# Fitting a minibinder to a DUF2059 protein

The helices of this DUF2059 domain-containing protein from Aquimarina mix oily side chains with polar and charged ones. A binder must cover the first kind without stranding the second away from water.

The target sequence: MKNRFIGLVLFFIISLQSIAQQPTLTESVTQYLNINGTTEQYEHAVSSLLVMLKQQYASKNVPDTVWDELSQHKPTAINQIKAMLVSAYRSHFDQVEINDMIDFYKTPTGQQMIKDQTKLTQEDRDKMSFFYNSPTGKKILDESDALNKSVSEISENWSRGLYKSMTALLAEKGYVL

The starting 65-residue binder: MNEEFIKFLEEELKALEERHKKKIKKISKNYDDNDPDIYKIFKDEFSIKSIEMIILKFLIKYLKE

This is the structural model for those sequences.
Amino acid sequence: MKNRFIGLVLFFIISLQSIAQQPTLTESVTQYLNINGTTEQYEHAVSSLLVMLKQQYASKNVPDTVWDELSQHKPTAINQIKAMLVSAYRSHFDQVEINDMIDFYKTPTGQQMIKDQTKLTQEDRDKMSFFYNSPTGKKILDESDALNKSVSEISENWSRGLYKSMTALLAEKGYVL
Amino acid sequence: MNEEFIKFLEEELKALEERHKKKIKKISKNYDDNDPDIYKIFKDEFSIKSIEMIILKFLIKYLKE
């Protein structure tokens, strides 16, 4: 009796550990956005917006310390857009599909697609063809138009909010157009 | 006062659109009709990754209102 009770407890513990170690779909999509170049692109976009704001405010003599302070809002802006994108991706892909996408983008081929698509080798193109002919790859292509529309709407709304929040911060410091 | 800034933004947008067109054209030389829809892969992914164009289009529209 004692050994059978211990065996049941171990089986239960193993099952709980297995569940607790699995990433949620939200966590997996977040990882995907980090490794497929999306996070980096939005980081660049925030920096580009700050450059555009500097041009717009060129005649207002805004000190560099104010621009540095605005730059400190970048991580918050990135977390906001990533949360919105996670919601969009979850409506289009399941856990298995996101795992397959993560696995592909972790490869040297996947990383080369992010770095410079004009330098993909024939070996890279063969690996891309294999992936995009898989069930997950075909799902990406089938969902692409709808996902791109959602991402574009999300990005416009995010950009509007970001611009308004930065101009409001400038106004609080006495800098207005 | 916004007119000079709007013109600057329009020139930046035009430059980005031309770079995007050139990039897609260069990539497409390496693929044929039997490949997966690589134009969809790169055209749509490049559009997603061109957040700078989204920002420029928004600002131009917003400032003209």

All structures and affinity changes here were computed, and none was measured. Each design mutated the incumbent, the best binder so far, and was compared with it.

## The methionine patch and the opposite helix

Phenylalanine 8 to tryptophan, isoleucine 38 to valine, glutamate 45 to leucine and isoleucine 55 to leucine were together expected to enhance affinity. Trp8 reached the target's Met52 as well as Gln55, and Val38 found Met128. Leu45 gave up a hydrogen bond to the target's Tyr132, while Leu55 kept Leu49 and Met52 but left Ala45. The binder's Asp44 also ceased to crowd the target's like-charged Asp145. Better methionine coverage and less repulsion may both have helped, and this became the incumbent.

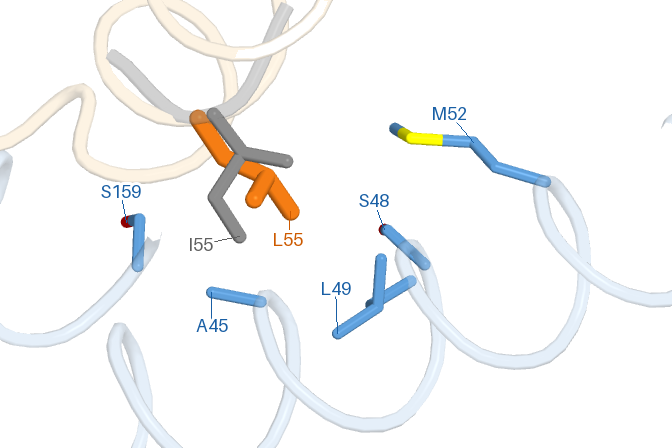
Isoleucine 55 to leucine near the target's Leu49 and Met52, with the old side chain gray, the new orange and target residues blue. The close-ups each come from a single predicted structure, whose polar contacts are dashed; a bond that most other predictions lack is treated as absent in the text.

Phenylalanine 5 to tyrosine, with aspartate 35 to phenylalanine, was expected to reduce affinity sharply. The binder sat differently: position 5 left the target's Met52, Gln55 and Gln56 for Leu141 and a hydrogen bond to Asp142. Phe35 found no lasting partner.

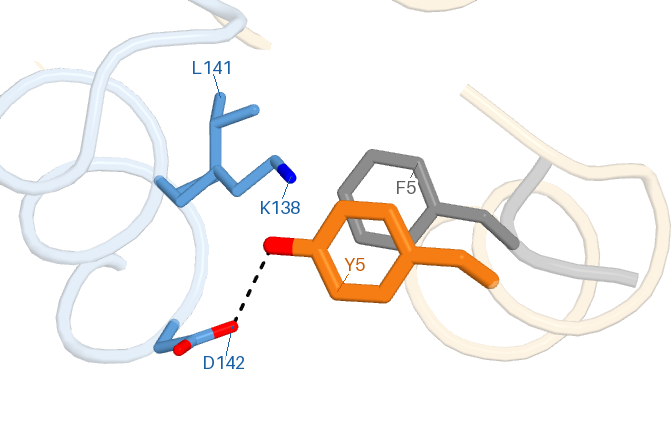
Phenylalanine 5 to tyrosine near the target's Leu141 and Asp142, with the old binder laid onto the new pose.

Phenylalanine 46 to tryptophan and leucine 59 to valine also brought a large expected reduction in affinity. The binder shifted, taking position 46 from the target's Gln117 to Glu156, Ser159 and Arg160, and position 59 from Met52 and Tyr163 to Tyr132. The binder's Lys23 and Phe42 lost Gln117 too, so the new contacts apparently could not replace the old.

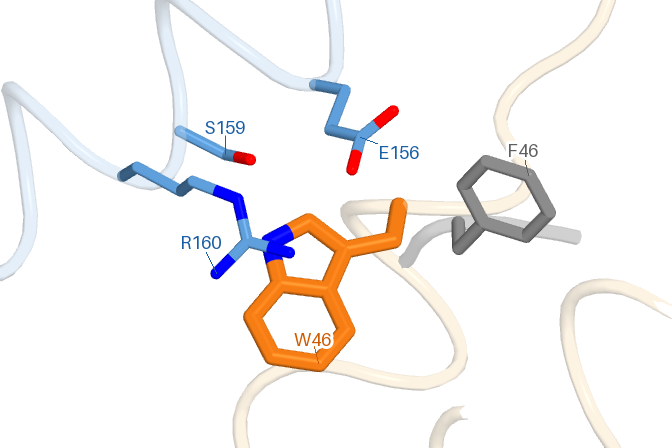
Phenylalanine 46 to tryptophan near the target's Glu156, Ser159 and Arg160, with the old binder laid onto the new pose.

Tyrosine 31 to lysine, aspartate 35 to leucine, leucine 45 to methionine and leucine 55 back to isoleucine were expected to reduce affinity greatly. The binder could not be placed reliably. Tyr31 had rested against the target's Arg125, where a lysine might be repelled.

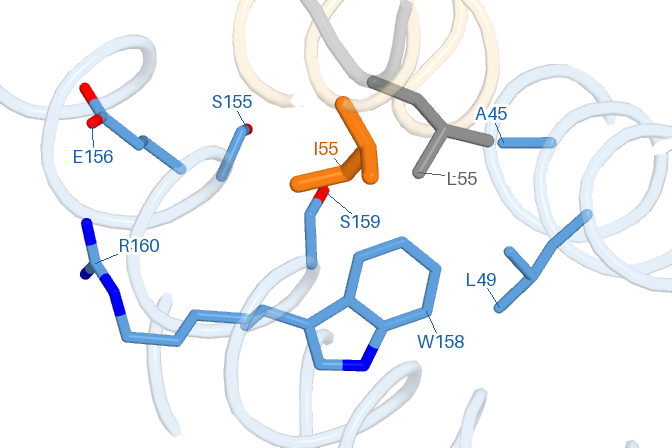
Leucine 55 to isoleucine near the target's Ala45 and Leu49, with the variant laid onto the earlier pose.

For aspartate 35 to glutamate, valine 38 back to isoleucine and phenylalanine 58 to tryptophan, the expectation was much reduced affinity. Glu35 stayed peripheral, position 38 traded the target's Met128 for Ser129, and Trp58 kept Glu156, Arg160 and Tyr163 but lost Ser159. These modest changes do not explain so large a drop.

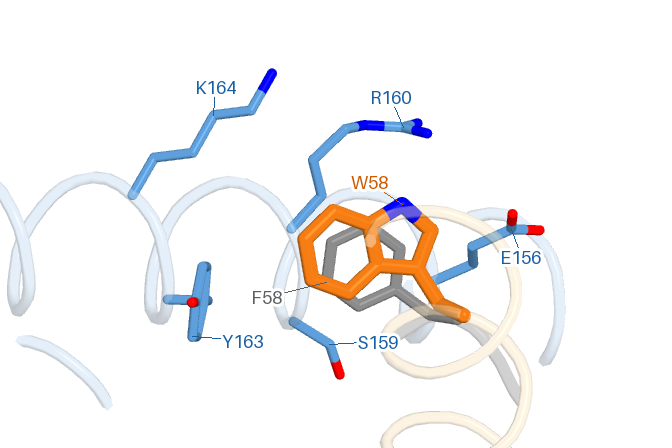
Phenylalanine 58 to tryptophan beside the target's Glu156, Arg160 and Tyr163.

## The target's loop and its neighbors

Methionine 1 to serine and lysine 23 to threonine left expected affinity about the same, and were not kept. Position 1 remained free. Thr23 lost lysine's hydrogen bond to the target's Gln117, while the binder's Ser47 met Asn148. That bond seemed dispensable, perhaps because water can replace it.

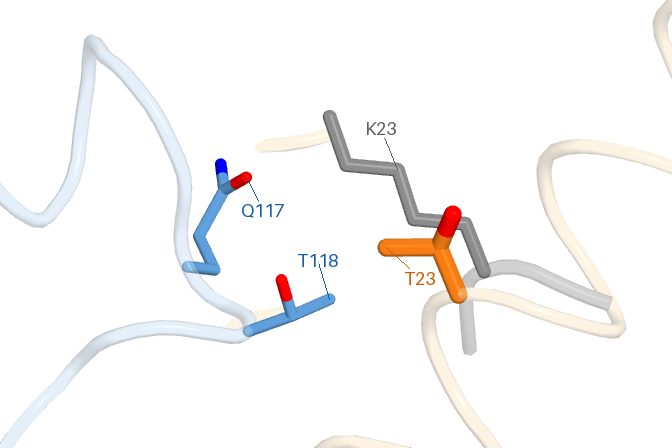
Lysine 23 to threonine near the target's Gln117 and Thr118.

Phenylalanine 42 to alanine, paired with tyrosine 62 to leucine, was expected to reduce affinity. Phe42 had nestled among the target's Met113, Gln117, Leu120 and Met128, and alanine held none of them. Leu62 kept the target's Tyr163 but lost Lys164. Both mutations removed broad rings, probably leaving less surface buried.

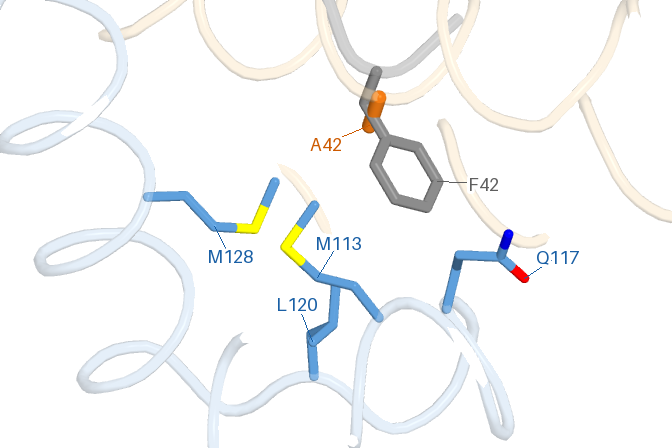
Phenylalanine 42 to alanine among the target's Met113, Gln117, Leu120 and Met128.

## The binder's loops and third helix

Reduced affinity was also expected from aspartate 35 to threonine, serine 50 to glycine and leucine 55 to phenylalanine. Thr35 met the target's Ser129, and Gly50 grazed Gln41. Phe55 gained the target's Ala45, Trp158 and Ser159 but left Met52, as did the binder's Leu59. Uncovering that methionine may have outweighed new backbone hydrogen bonds from the binder's Asn34.

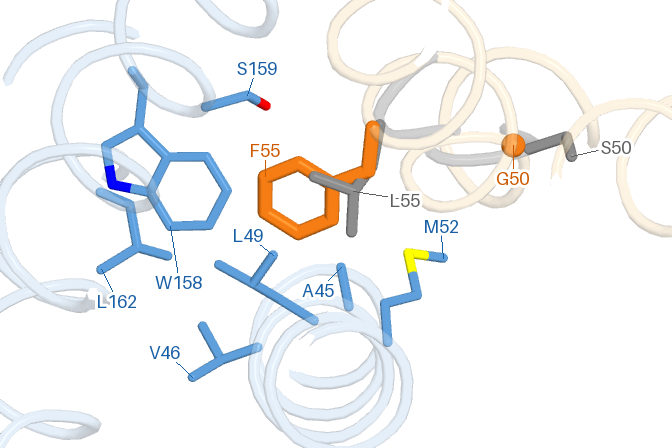
Leucine 55 to phenylalanine and serine 50 to glycine, with the target's Ala45, Leu49, Met52 and Trp158.

Isoleucine 27 to arginine, again with aspartate 35 to threonine and leucine 55 to phenylalanine, was expected to reduce affinity severely. No dependable complex emerged. Ile27 had leaned on the target's Gln117 and Thr118, and since the other mutations had just been modelled in a bound design, the charged arginine was a suspect.

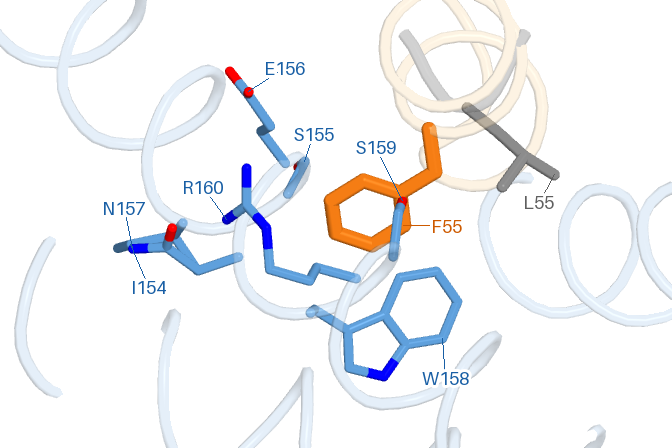
Leucine 55 to phenylalanine near the target's Trp158 and Ser159, with the variant laid onto the earlier pose.

Tyrosine 31 to tryptophan, isoleucine 41 to serine and leucine 59 to phenylalanine meant a steep fall in expected affinity, with the binder's position uncertain. Serine would shed Ile41's nonpolar contact with the target's Tyr132 and Leu141, and the larger rings might have crowded their sites.

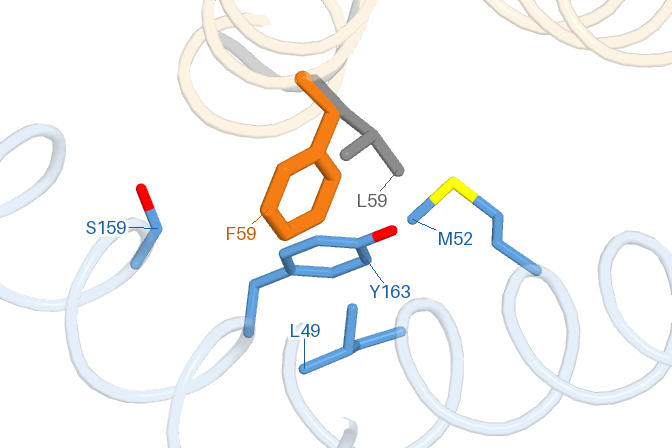
Leucine 59 to phenylalanine near the target's Met52 and Tyr163.

With methionine 1 to serine, aspartate 35 to asparagine and leucine 45 to glutamine, expected affinity hardly changed, and the incumbent stayed. Ser1 was free and Asn35 only brushed the target's Ser129. Gln45 swapped a faint touch on the target's Tyr132 for a hydrogen bond to Tyr105, suggesting room for a neutral polar group.

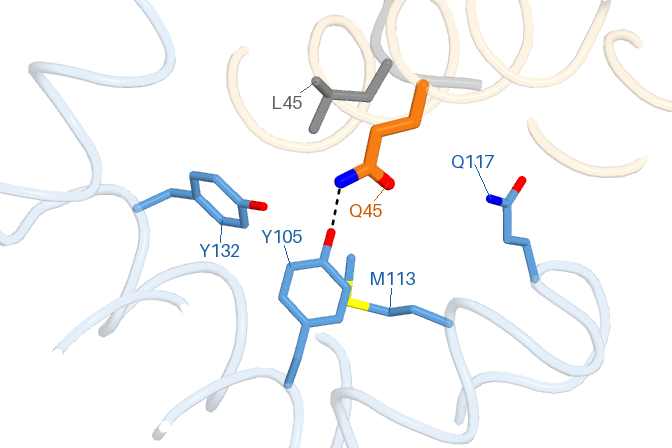
Leucine 45 to glutamine near the target's Tyr105 and Tyr132.

Tryptophan 8 to histidine, isoleucine 27 to glutamine and leucine 59 to phenylalanine were expected to reduce affinity heavily. The binding arrangement was unresolved. His8 offered less nonpolar surface to the target's Met52, and Gln27 put a polar group where isoleucine had met the loop, though neither was tested alone.

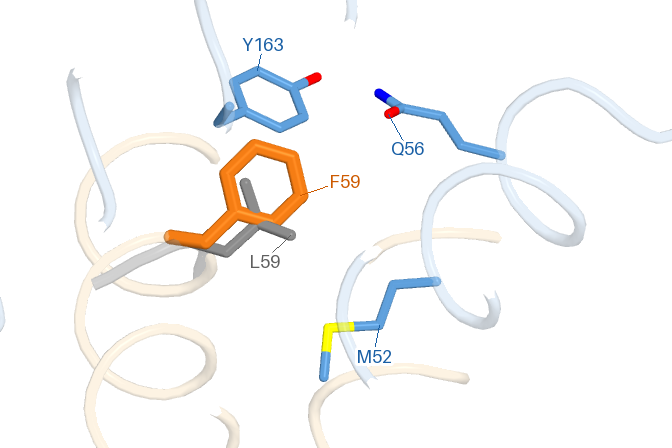
Leucine 59 to phenylalanine near the target's Met52 and Tyr163, with the variant laid onto the earlier pose.

Phenylalanine 46 to tyrosine, lysine 49 to threonine, glutamate 52 to tyrosine and leucine 56 to arginine left expected affinity far lower and the placement in doubt. Glu52 had hydrogen-bonded to the target's His44 and Ser48, and Leu56 had covered Met52. A ring and a positive charge were plausibly poor substitutes.

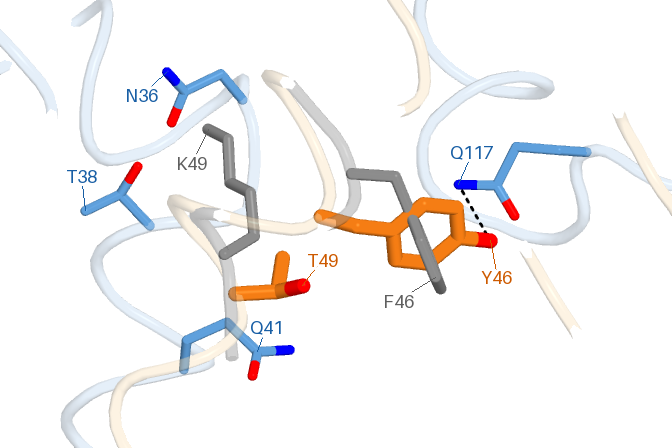
Phenylalanine 46 to tyrosine and lysine 49 to threonine, with the target's Gln41 and Gln117.

Lysine 40 to arginine, isoleucine 51 to proline and phenylalanine 58 to tryptophan were expected to enhance affinity, and were carried forward. Arg40 made no lasting contact. Pro51 kept the target's Tyr42 and exchanged Ala45 for Gln41, and proline may have steadied the start of the binder's third helix. Trp58 again lay against the target's Glu156, Arg160 and Tyr163, so its earlier poor showing probably depended on its companion mutations.

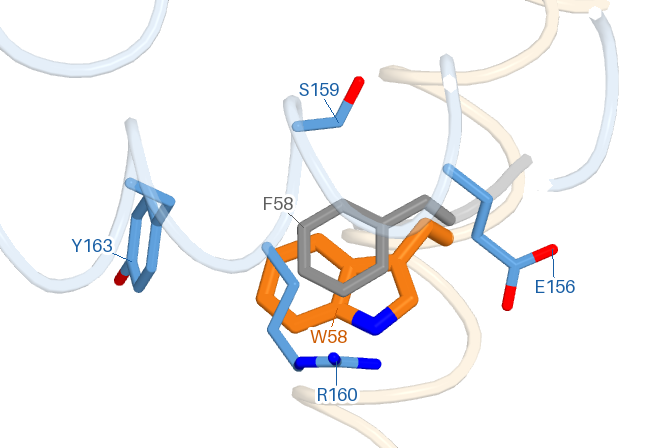
Phenylalanine 58 to tryptophan against the target's Glu156, Arg160 and Tyr163.

## Along the binder's three helices

Little change in affinity was expected from isoleucine 27 to leucine, aspartate 37 to isoleucine and lysine 49 to asparagine. Leu27 touched the target's Thr118 as well as Gln117, Ile37 settled against Ser129 and Tyr132, and Asn49 remained unengaged. The extra contact brought no clear advantage, so the incumbent stood.

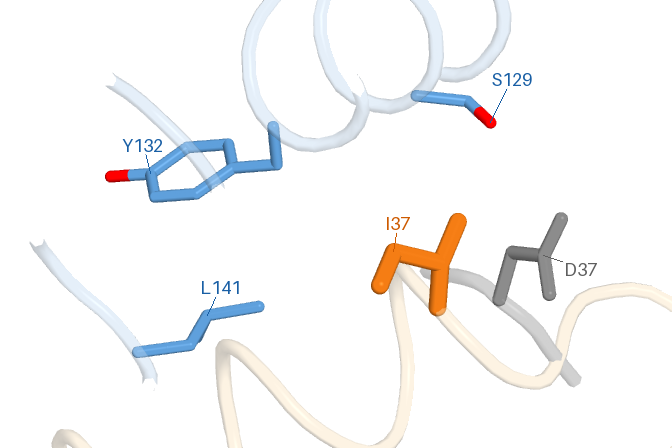
Aspartate 37 to isoleucine beside the target's Ser129 and Tyr132.

Isoleucine 41 to phenylalanine and leucine 55 to tyrosine were expected to reduce affinity substantially. Phe41 added the target's Met113 and Tyr55 added Tyr163, but the binder shifted: its Glu52 no longer nestled against His44, and its Tyr62 left Lys164. The rings may have been too bulky for the original fit.

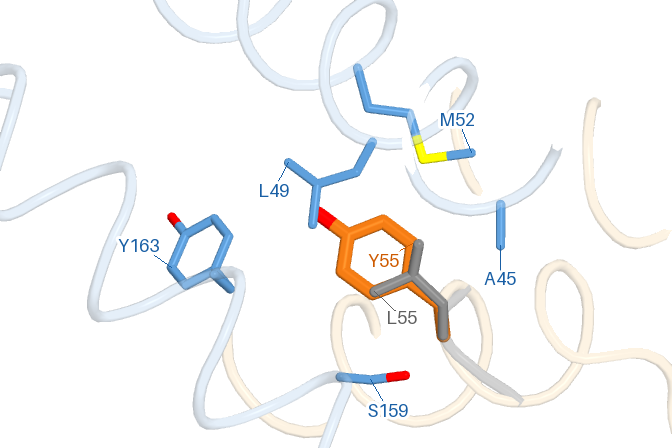
Leucine 55 to tyrosine among the target's Leu49, Met52, Ser159 and Tyr163.

Phenylalanine 5 to valine and leucine 56 to glutamate gave a major expected reduction in affinity and no trustworthy arrangement. Both original residues had touched the target's Met52. Shrinking one and charging the other probably spoiled its nonpolar cover.

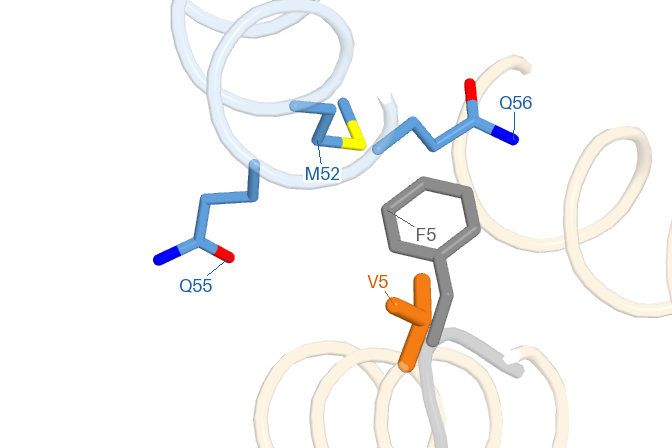
Phenylalanine 5 to valine near the target's Met52, Gln55 and Gln56.

Asparagine 30 to lysine, with aspartate 32 to glycine, was expected to enhance affinity and became the incumbent. Asn30 had only skimmed the target's Thr118, whereas the longer lysine hydrogen-bonded to its backbone. Gly32 made no contact but may have eased the turn out of the first helix. The binder's Asp37 also gained a hydrogen bond to the target's Asn133.

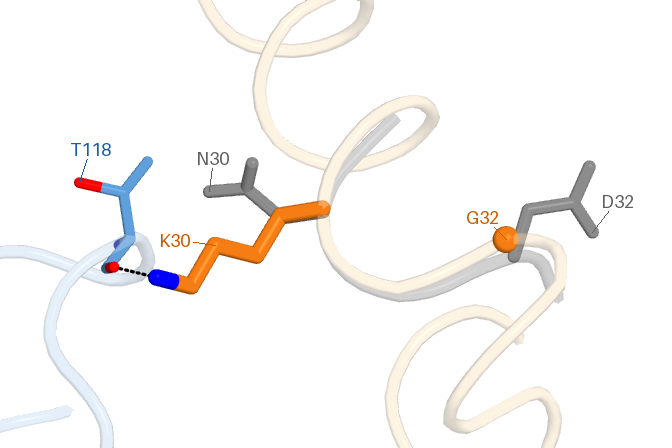
Asparagine 30 to lysine and aspartate 32 to glycine near the target's Thr118.

## The whole interface

That design was the best overall, with a confidently modelled interface and far higher expected affinity than the start.

Its sequence: MNEEFIKWLEEELKALEERHKKKIKKISKKYGDNDPDVYRIFKDLFSIKSPEMILLKWLIKYLKE

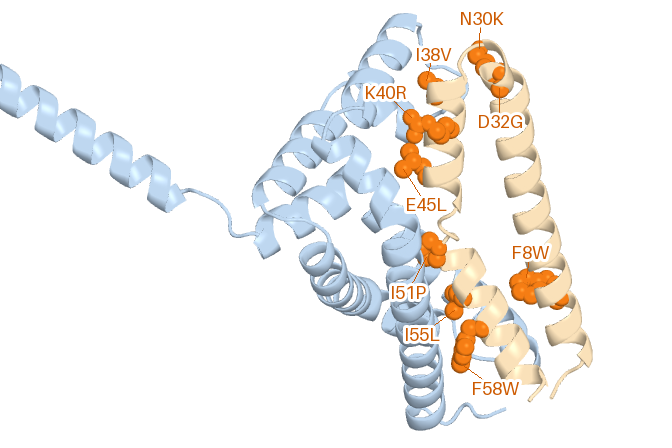
The final complex, with the target pale blue, the binder pale orange and side chains that differ from the start as orange spheres.

Because mutations came in groups, the lessons were patterns across designs. The predictions favored nonpolar cover for the target's Met52, from the binder's Phe5, Trp8, Leu55 and Leu56. They favored the binder's Phe42 among Met113, Leu120 and Met128, with Val38 and Ile41 alongside, and its Trp58, Leu59 and Tyr62 around the target's Tyr163.

At the polar edges, the favored binder offered Glu52 to the target's His44 and Ser48, Lys30 and Tyr31 to the loop backbone, and Asp35 to Arg125, although asparagine was tolerated at 35. The predictions argued against designs with aromatic rings at binder positions 55 or 59, charges at 56, polar residues at 27, or smaller side chains at 5 and 42.